Shaping a nanobody to the helical face of a Sel1 repeat protein

How can a few flexible loops cover a helical surface where aromatic and aliphatic side chains lie among charged ones? They must bury the oily groups while leaving the polar groups with partners or water. The target here is a Sel1 repeat family protein from an unclassified Limnohabitans, possibly a single domain of it. All complexes are modeled, and the binding outcomes drawn from them are predictions, not measurements.

Target: MRGESITLSPLFQSVPEEIQWHQTDANLGYTKAQHRLGLLYLESAIDAGELYQAYKWLFISVALGNETARYDLVEVNTRLDYDQINEAYQLAEDWFEEKFDEEFERDESSWSLELLKWRFALPLVN

Starting nanobody: QVQLQESGGGLVQPGGSLRLSCAASGTIFRLHPMGWYRQAPGKERELVASIDFRGGINYAESVEGRFTISRDNVKNTLYLQMNSLKPEDTAMYYCRDEIFGSWGQGTQVTVSS

Folding the sequences together gives this model.
């Protein structure tokens, strides 16, 4: 369980660098990358915008089946009021809507199994 | 702070109907996979019906055709319409938010003559 803080991976010089590195895998639906990305935003959050990014990625990670991210999502949820939750929730909703928008050209062959299961309405339970 | 409250249970005769409600507070759940579960005395809790983000619905074989799950995203409320009730449907019914893993307190449904 990760409720308080995380240690920067020794492979990176800064939190912003590690955040950038995980963007590709997170966008391809890899739930561990999404979880890590959410934690990095949460640890570095100075303002509400970074908390919204933390909420977004933690929500997506849980929704795609990563139960270990749930406690961290609950933590971010307790830091936000209802209007802020609605804003952060919209970011996650927009992400999923992009994955479903059939008018966008995309290469689904690179997607994680978890995202493919979600995209095609398969059970998310392990 | 996420809370779920079930209501609408009661005593009904075989063949009767009930509508269960599950009101959610402390979050917005329109994208949440949600489920209705039930537990009869001495048995394990079992999934009865679920609804996913895209509106995909799944039912246990024993209730398909008789029960209907739905939700109202304006009211943040999940419903279970139960028709043609049978004595074997007697159980405590729970809703669950699959994102937070939260359970309600449950509402008792008793089907007996």
């Amino acid at each position: 369980m990760r409720g308080e803080s995380i240690t920067l991976s020794p492979l990176f010089q800064s939190v912003p660098e590690e955040i950038q590195w995980h963007q590709t895998d997170a966008n391809l639906g890899y739930t561990k990358a999404q979880h890590r990305l959410g934690l990095l935003y949460l640890e570095s959050a100075i303002d509400a915008g970074e908390l919204y990014q933390a909420y977004k990625w933690l929500f997506i990670s849980v929704a795609l089946g990563n139960e270990t991210a749930r406690y961290d999502l609950v933590e971010v949820n307790t830091r936000l009021d209802y209007d802020q939750i609605n804003e952060a929730y919209q970011l996650a909703e927009d992400w999923f809507e992009e994955k479903f928008d059939e008018e966008f050209e995309r290469d689904e062959s690179s997607w994680s199994l978890e995202l493919l299961k979600w995209r095609f309405a398969l059970p998310l339970v392990n | 702070q996420v809370q779920l409250q079930e209501s609408g249970g009661g005593l009904v005769q075989p063949g009767g109907s009930l509508r269960l409600s599950c009101a959610a507070s402390g979050t917005i759940f329109r994208l949440h996979p949600m489920g209705w579960y039930r537990q009869a005395p001495g048995k394990e809790r079992e999934l009865v019906a679920s609804i996913d983000f895209r509106g995909g619905i799944n039912y246990a074989e024993s209730v398909e055709g008789r029960f209907t799950i739905s939700r109202d995203n304006v009211k943040n409320t999940l419903y279970l319409q139960m028709n043609s009730l049978k004595p074997e449907d007697t159980a405590m019914y729970y809703c669950r938010d699959e994102i937070f893993g939260s359970w309600g307190q449950g509402t008792q449904v008793t089907v007996s003559s």

Numbering runs sequentially along each chain, without an antibody scheme. Residues belong to the binder unless assigned to the target. Each mutant is built from and compared with the reference, the best design so far, initially the starting nanobody.

What does proline in place of Ile28 do in CDR1, where the isoleucine rests against target Tyr82, Asn86 and Tyr89?

Result: The mutation is predicted to be strongly beneficial, and this mutant becomes the reference. Pro28 keeps the contact with target Tyr89 and adds a backbone hydrogen bond to it. Its ring may steady the loop in a suitable shape.

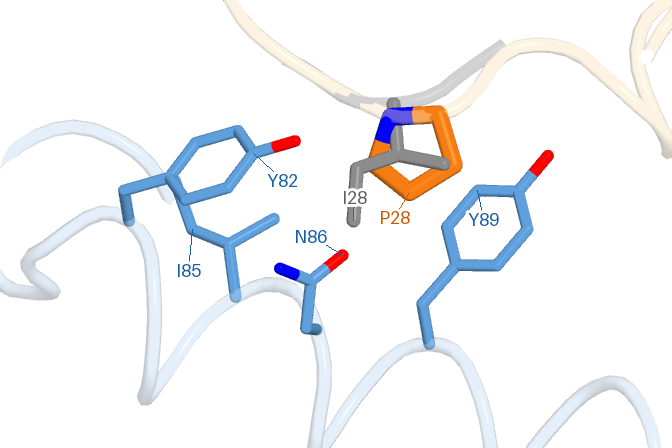
Proline in place of Ile28 near target Tyr82, Asn86 and Tyr89, with the old side chain gray, the new orange and target residues blue. Only one of the repeated predictions is pictured each time, with dashes for its possible hydrogen bonds; the text follows the consensus of the predictions, so the two can differ.

What follows from methionine in place of Phe29, isoleucine in place of Leu31 and arginine in place of Gly56? Phe29 grazes target Tyr89, Leu31 lies against target Phe59, Tyr89 and Glu93, and Gly56 in CDR2 has no lasting partner.

Result: The combination is predicted to be beneficial and becomes the reference. Ile31 additionally reaches target Phe96, Met29 remains peripheral, and Arg56 brushes target Ala121 and Leu122. Fuller packing among the aromatic rings may help, though no mutation is isolated.

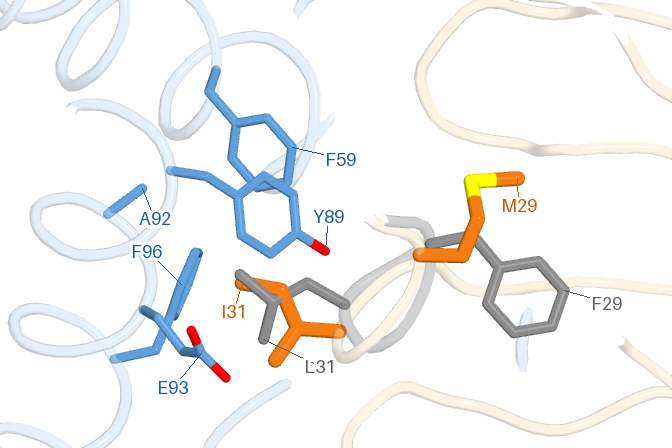
Isoleucine in place of Leu31 and methionine in place of Phe29, with target Phe59, Tyr89 and Phe96.

How does glycine in place of Asp52 fare, given that this CDR2 residue makes no steady target contact?

Result: It is predicted to be strongly deleterious. Gly52 also makes none, but Arg54 loses its hydrogen bond to the backbone of target Arg119. The effect is probably indirect, through loop shape in this background.

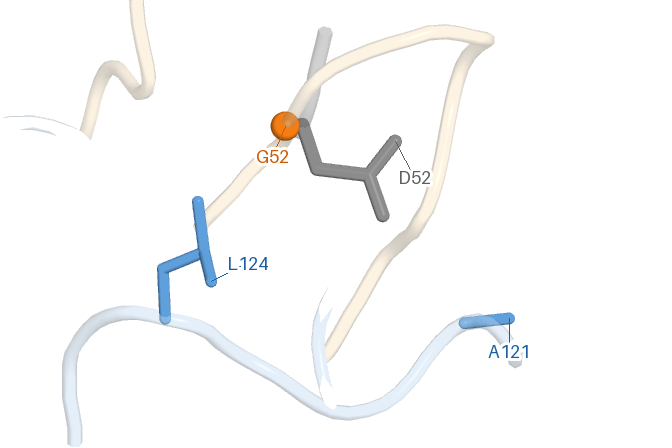
Glycine in place of Asp52, with target Ala121 and Leu124.

What about lysine in place of Pro28, leucine in place of Arg54, glutamine in place of Arg56 and tryptophan in place of Ile99? Pro28 meets target Asn86 and Tyr89, Arg54 target Phe100 and Arg119, and Arg56 lightly target Ala121. In CDR3, Ile99 nestles against target Phe59, Val62 and Ala63.

Result: The set is predicted to be strongly deleterious, and no reliable complex emerges. Tryptophan may be too bulky for that hydrophobic patch, among other possible causes.

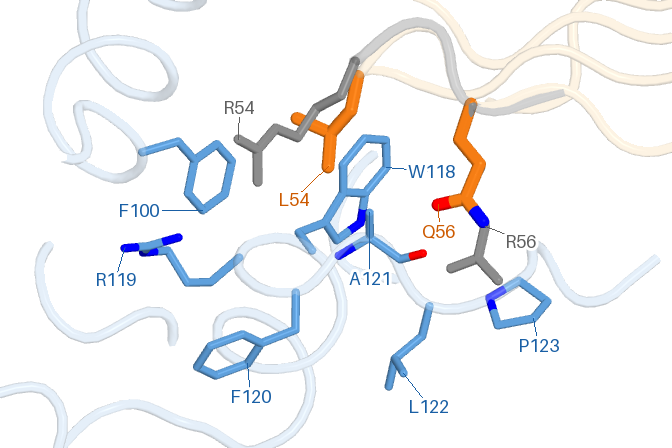
Leucine in place of Arg54 and glutamine in place of Arg56, overlaid on the reference pose near target Phe100, Arg119 and Ala121.

What happens with leucine in place of Pro28, leucine in place of Ile31 and glycine in place of Arg56? Pro28 and Ile31 share target Tyr89, Ile31 extends to target Phe96, and Arg56 skims target Ala121.

Result: Together they are predicted to be markedly deleterious. Leu28 reaches target Tyr82, but Leu31 misses target Phe96 and Gly56 has no steady partner. Arg30 loses its backbone hydrogen bond to target Tyr89, suggesting that CDR1 sits differently.

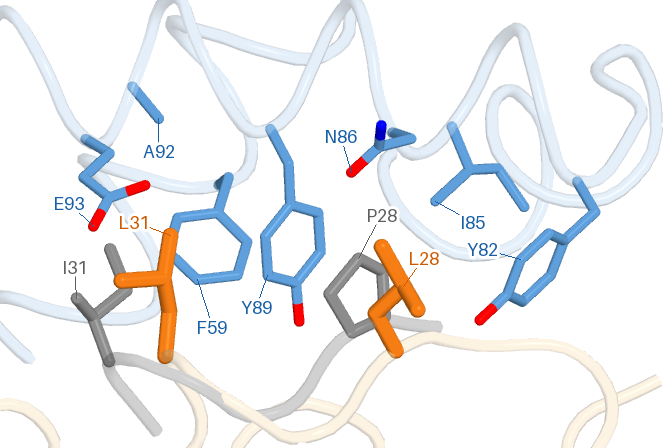
Leucine in place of both Ile31 and Pro28, with target Phe59, Tyr82 and Tyr89.

How does the binder respond to asparagine in place of Pro28, methionine in place of Arg30 and leucine in place of Glu98? Pro28 and Arg30 contact target Tyr89, Arg30 forms a salt bridge with target Glu93, and Glu98 makes a backbone hydrogen bond with target Arg70.

Result: This mutant has no dependable pose and is predicted to be strongly deleterious. Methionine cannot form the salt bridge, which may contribute.

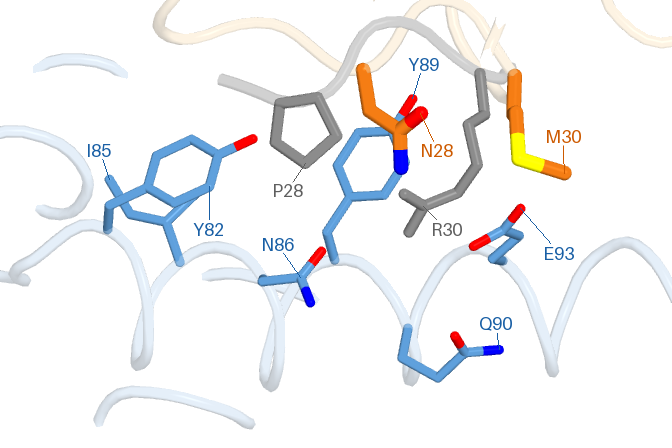
Methionine in place of Arg30 and asparagine in place of Pro28, overlaid on the reference pose near target Tyr89 and Glu93.

What is the effect of proline in place of Phe53, whose ring lies among target Phe96, Phe100 and Trp118?

Result: This single mutation is predicted to be severely deleterious, leaving the docking uncertain. Proline probably cannot fill the aromatic cluster and may also bend CDR2.

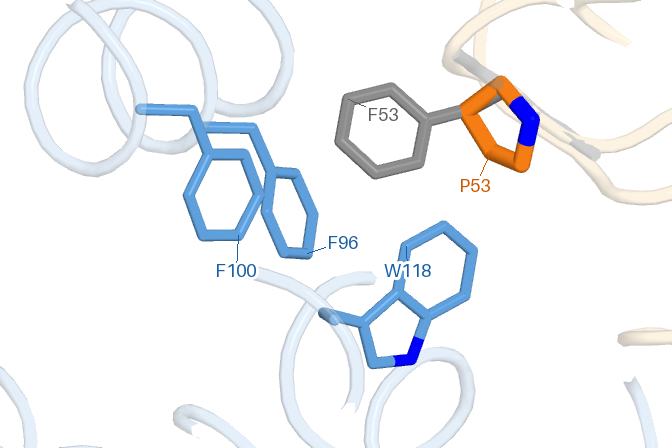
Proline in place of Phe53, overlaid on the reference pose near target Phe96, Phe100 and Trp118.

What comes of tyrosine in place of Arg30, phenylalanine in place of His32, serine in place of Arg56 and methionine in place of the binder's Phe100? Arg30 pairs with target Glu93, His32 hydrogen-bonds to target Tyr89, Arg56 grazes target Ala121, and Phe100 covers target Leu73, Val74 and Asn77.

Result: The changes are predicted to be strongly deleterious, with no convincing pose. Losing both the charge at 30 and the hydrogen-bonding ring at 32 is a plausible cause.

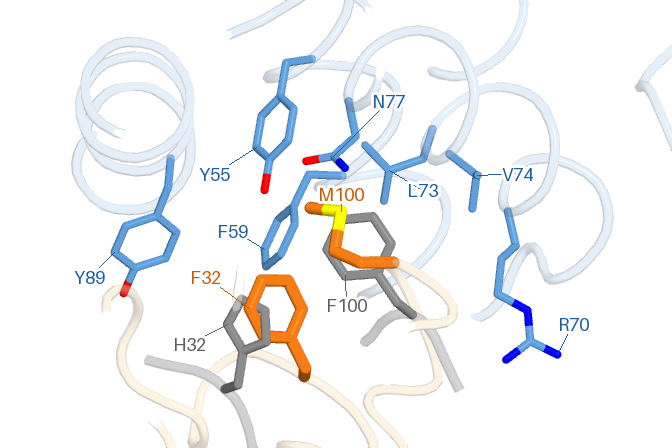
Methionine in place of binder Phe100 and phenylalanine in place of His32, with target Leu73, Val74 and Tyr89.

And valine in place of Arg30, tyrosine in place of Asp52 and histidine in place of Gly101? Arg30 engages target Tyr89 and Glu93, Asp52 has no steady partner, and Gly101 just reaches target Arg70.

Result: The trio is predicted to be highly deleterious, and the model cannot place it confidently. The salt bridge is again removed, though either added ring might also crowd its loop.

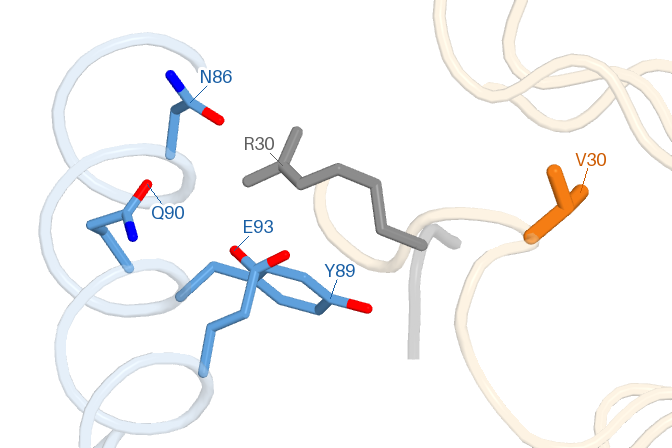
Valine in place of Arg30, overlaid on the reference pose near target Tyr89 and Glu93.

How do serine in place of Gly26, alanine in place of Pro28, valine in place of Ile31 and leucine in place of binder Phe100 fare? Gly26 brushes target Tyr82, Pro28 and Ile31 contact target Tyr89, and Phe100 rests on target Leu73 and Val74.

Result: They are predicted to be strongly deleterious, with no trustworthy complex. Shrinking several nonpolar side chains may leave gaps.

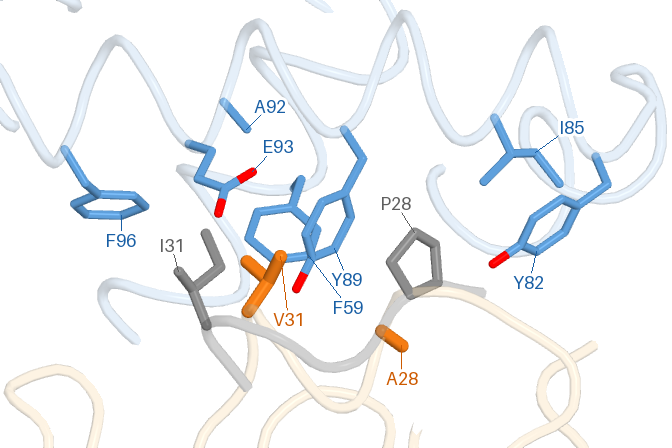
Valine in place of Ile31 and alanine in place of Pro28, overlaid on the reference pose near target Phe59, Tyr89 and Phe96.

What of methionine in place of Ile31, isoleucine in place of Phe53 and leucine in place of Ile99? Ile31 and Phe53 both touch target Phe96, while Ile99 meets target Phe59, Val62 and Ala63.

Result: These swaps are predicted to be strongly deleterious. Neither Met31 nor Ile53 reaches target Phe96, Ile53 also leaves target Phe100, and Leu99 trades target Ala63 for Leu73. All remain hydrophobic, so shape seems to matter too.

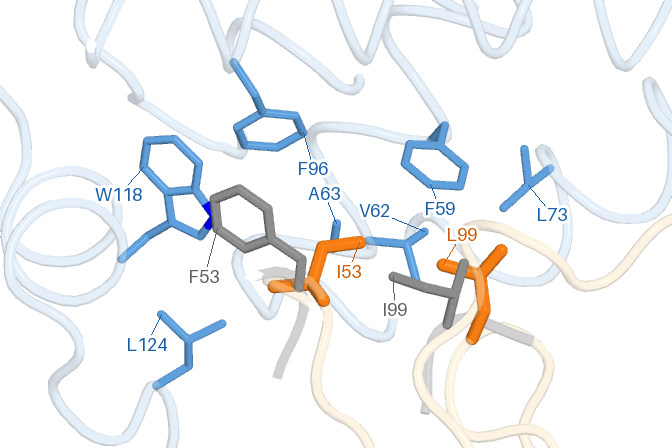
Leucine in place of Ile99 and isoleucine in place of Phe53, with target Phe59, Leu73 and Trp118.

What results from isoleucine in place of Pro33, proline in place of Asp52, tyrosine in place of Arg56 and arginine in place of binder Phe100? Pro33 grazes target Trp118 and Arg56 target Ala121, Asp52 lacks a steady partner, and Phe100 covers target Leu73 and Val74.

Result: No reliable pose is found, and the mutant is predicted to be strongly deleterious. Arginine brings charge to a nonpolar patch near target Arg70, a likely mismatch.

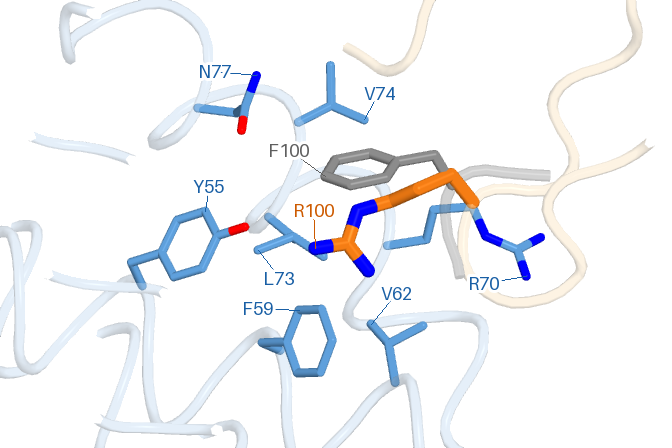
Arginine in place of binder Phe100, overlaid on the reference pose near target Arg70, Leu73 and Val74.

What happens with lysine in place of Gly26, alanine in place of Ile31 and alanine in place of Ile99? Gly26 lies at the rim near target Tyr82, and both isoleucines press on target Phe59.

Result: The combination is predicted to be severely deleterious, its docking unresolved. The methyl groups of alanine probably leave target Phe59 poorly covered.

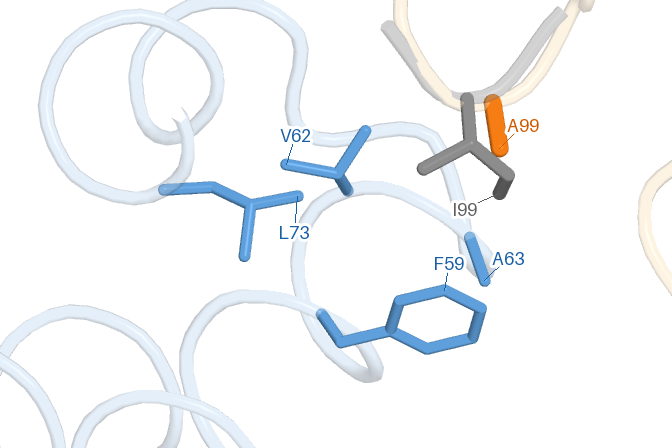
Alanine in place of Ile99, overlaid on the reference pose near target Phe59, Val62 and Ala63.

What does tryptophan in place of Thr27 do, where threonine only skims target Tyr55, Tyr82, Ile85 and Tyr89?

Result: It is predicted to be strongly deleterious. Trp27 makes only glancing contacts. Pro28 picks up contacts, but Arg30 and Ile31 lose their backbone hydrogen bonds to target Tyr89, so the large ring appears to displace CDR1.

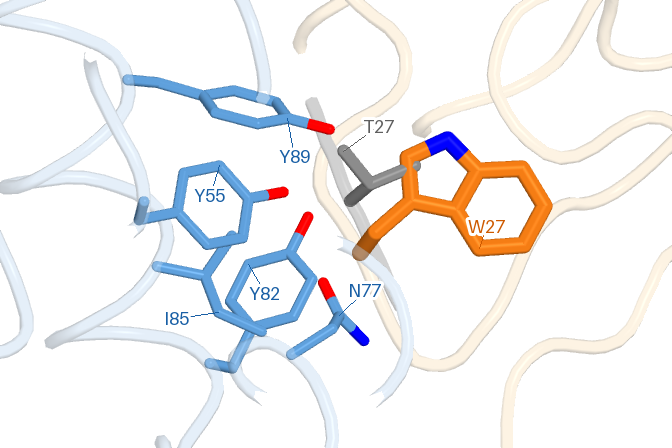
Tryptophan in place of Thr27, with target Tyr55, Tyr82 and Tyr89.

How about serine in place of Thr27, asparagine in place of Pro33, glycine in place of Asp52 and alanine in place of Gly101? Thr27, Pro33 and Gly101 lightly touch target Tyr89, Trp118 and Arg70 respectively, while Asp52 has no steady contact.

Result: This set is predicted to be beneficial and becomes the reference. Ser27 stays peripheral, Asn33 and Gly52 have no steady partners, and Ala101 settles against target Arg70. Arg30 gains a hydrogen bond to target Gln90, and Arg54 exchanges its bond to target Arg119 for a salt bridge with target Glu97. Pairing with an acid may suit Arg54 better than lying near another arginine. Gly52 is unfavorable alone, so its effect apparently depends on, or is outweighed by, the accompanying mutations.

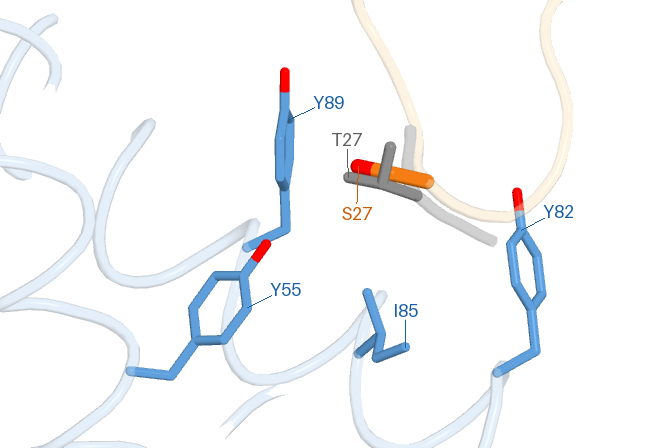
Serine in place of Thr27, with target Tyr55, Tyr82 and Tyr89.

What follows from leucine in place of Met29, asparagine in place of Arg30, phenylalanine in place of Arg56 and aspartate in place of binder Phe100? Met29 grazes target Tyr89, Arg30 bonds to target Gln90 and Glu93, Arg56 rests on target Ala121, and Phe100 covers target Leu73 and Val74.

Result: The mutant is predicted to be strongly deleterious and yields no credible pose. Removing a salt bridge and putting a carboxylate on nonpolar surface could both contribute.

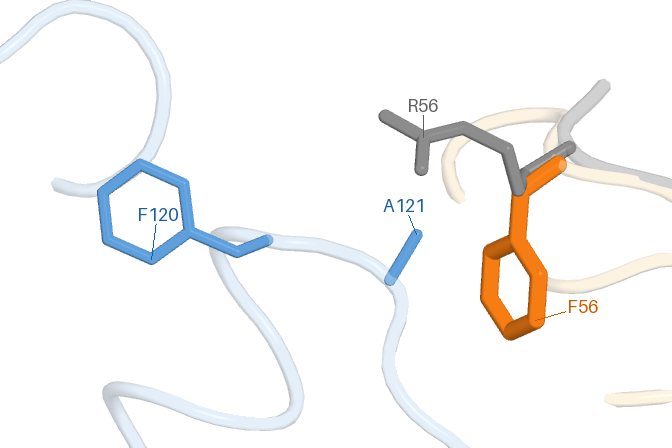
Phenylalanine in place of Arg56, overlaid on the reference pose near target Phe120 and Ala121.

The best design overall carries Ser27, Pro28, Met29, Ile31, Asn33, Gly52, Arg56 and Ala101. It has a confidently modeled interface and is predicted to be a large improvement on the start.

Final nanobody: QVQLQESGGGLVQPGGSLRLSCAASGSPMRIHNMGWYRQAPGKERELVASIGFRGRINYAESVEGRFTISRDNVKNTLYLQMNSLKPEDTAMYYCRDEIFASWGQGTQVTVSS

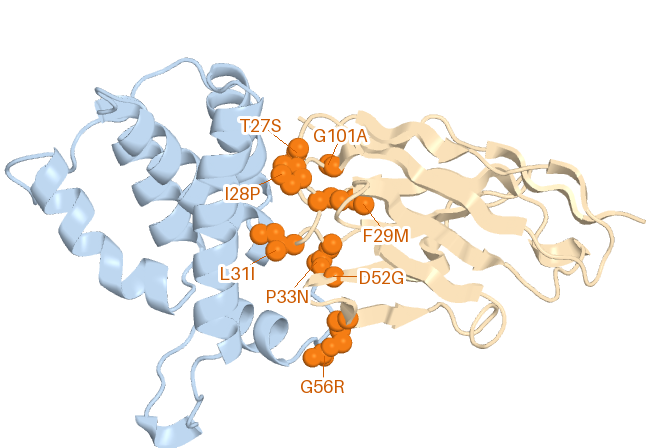
The final complex, with the target pale blue, the binder pale orange and side chains that differ from the start as orange spheres.

On this target, the predictions favor closely fitted hydrophobic side chains bordered by arginines. In CDR1, they favor proline at 28, isoleucine at 31 and histidine at 32 around target Tyr89, with arginine at 30 pairing with target Glu93. In CDR2, phenylalanine at 53 suits target Phe96, Phe100 and Trp118, while arginine at 54 pairs with target Glu97 and Asp101. In CDR3, isoleucine at 99 covers target Phe59 and Ala63, phenylalanine at 100 covers target Leu73 and Val74, and the backbone hydrogen-bonds to target Arg70.

The predictions disfavor tryptophan at 27, proline at 53 and glycine at 52 on its own. Less certainly, because these changes come only in groups, they argue against removing the charge at 30, shrinking or reshaping 31 and 99, and placing a charge at 100.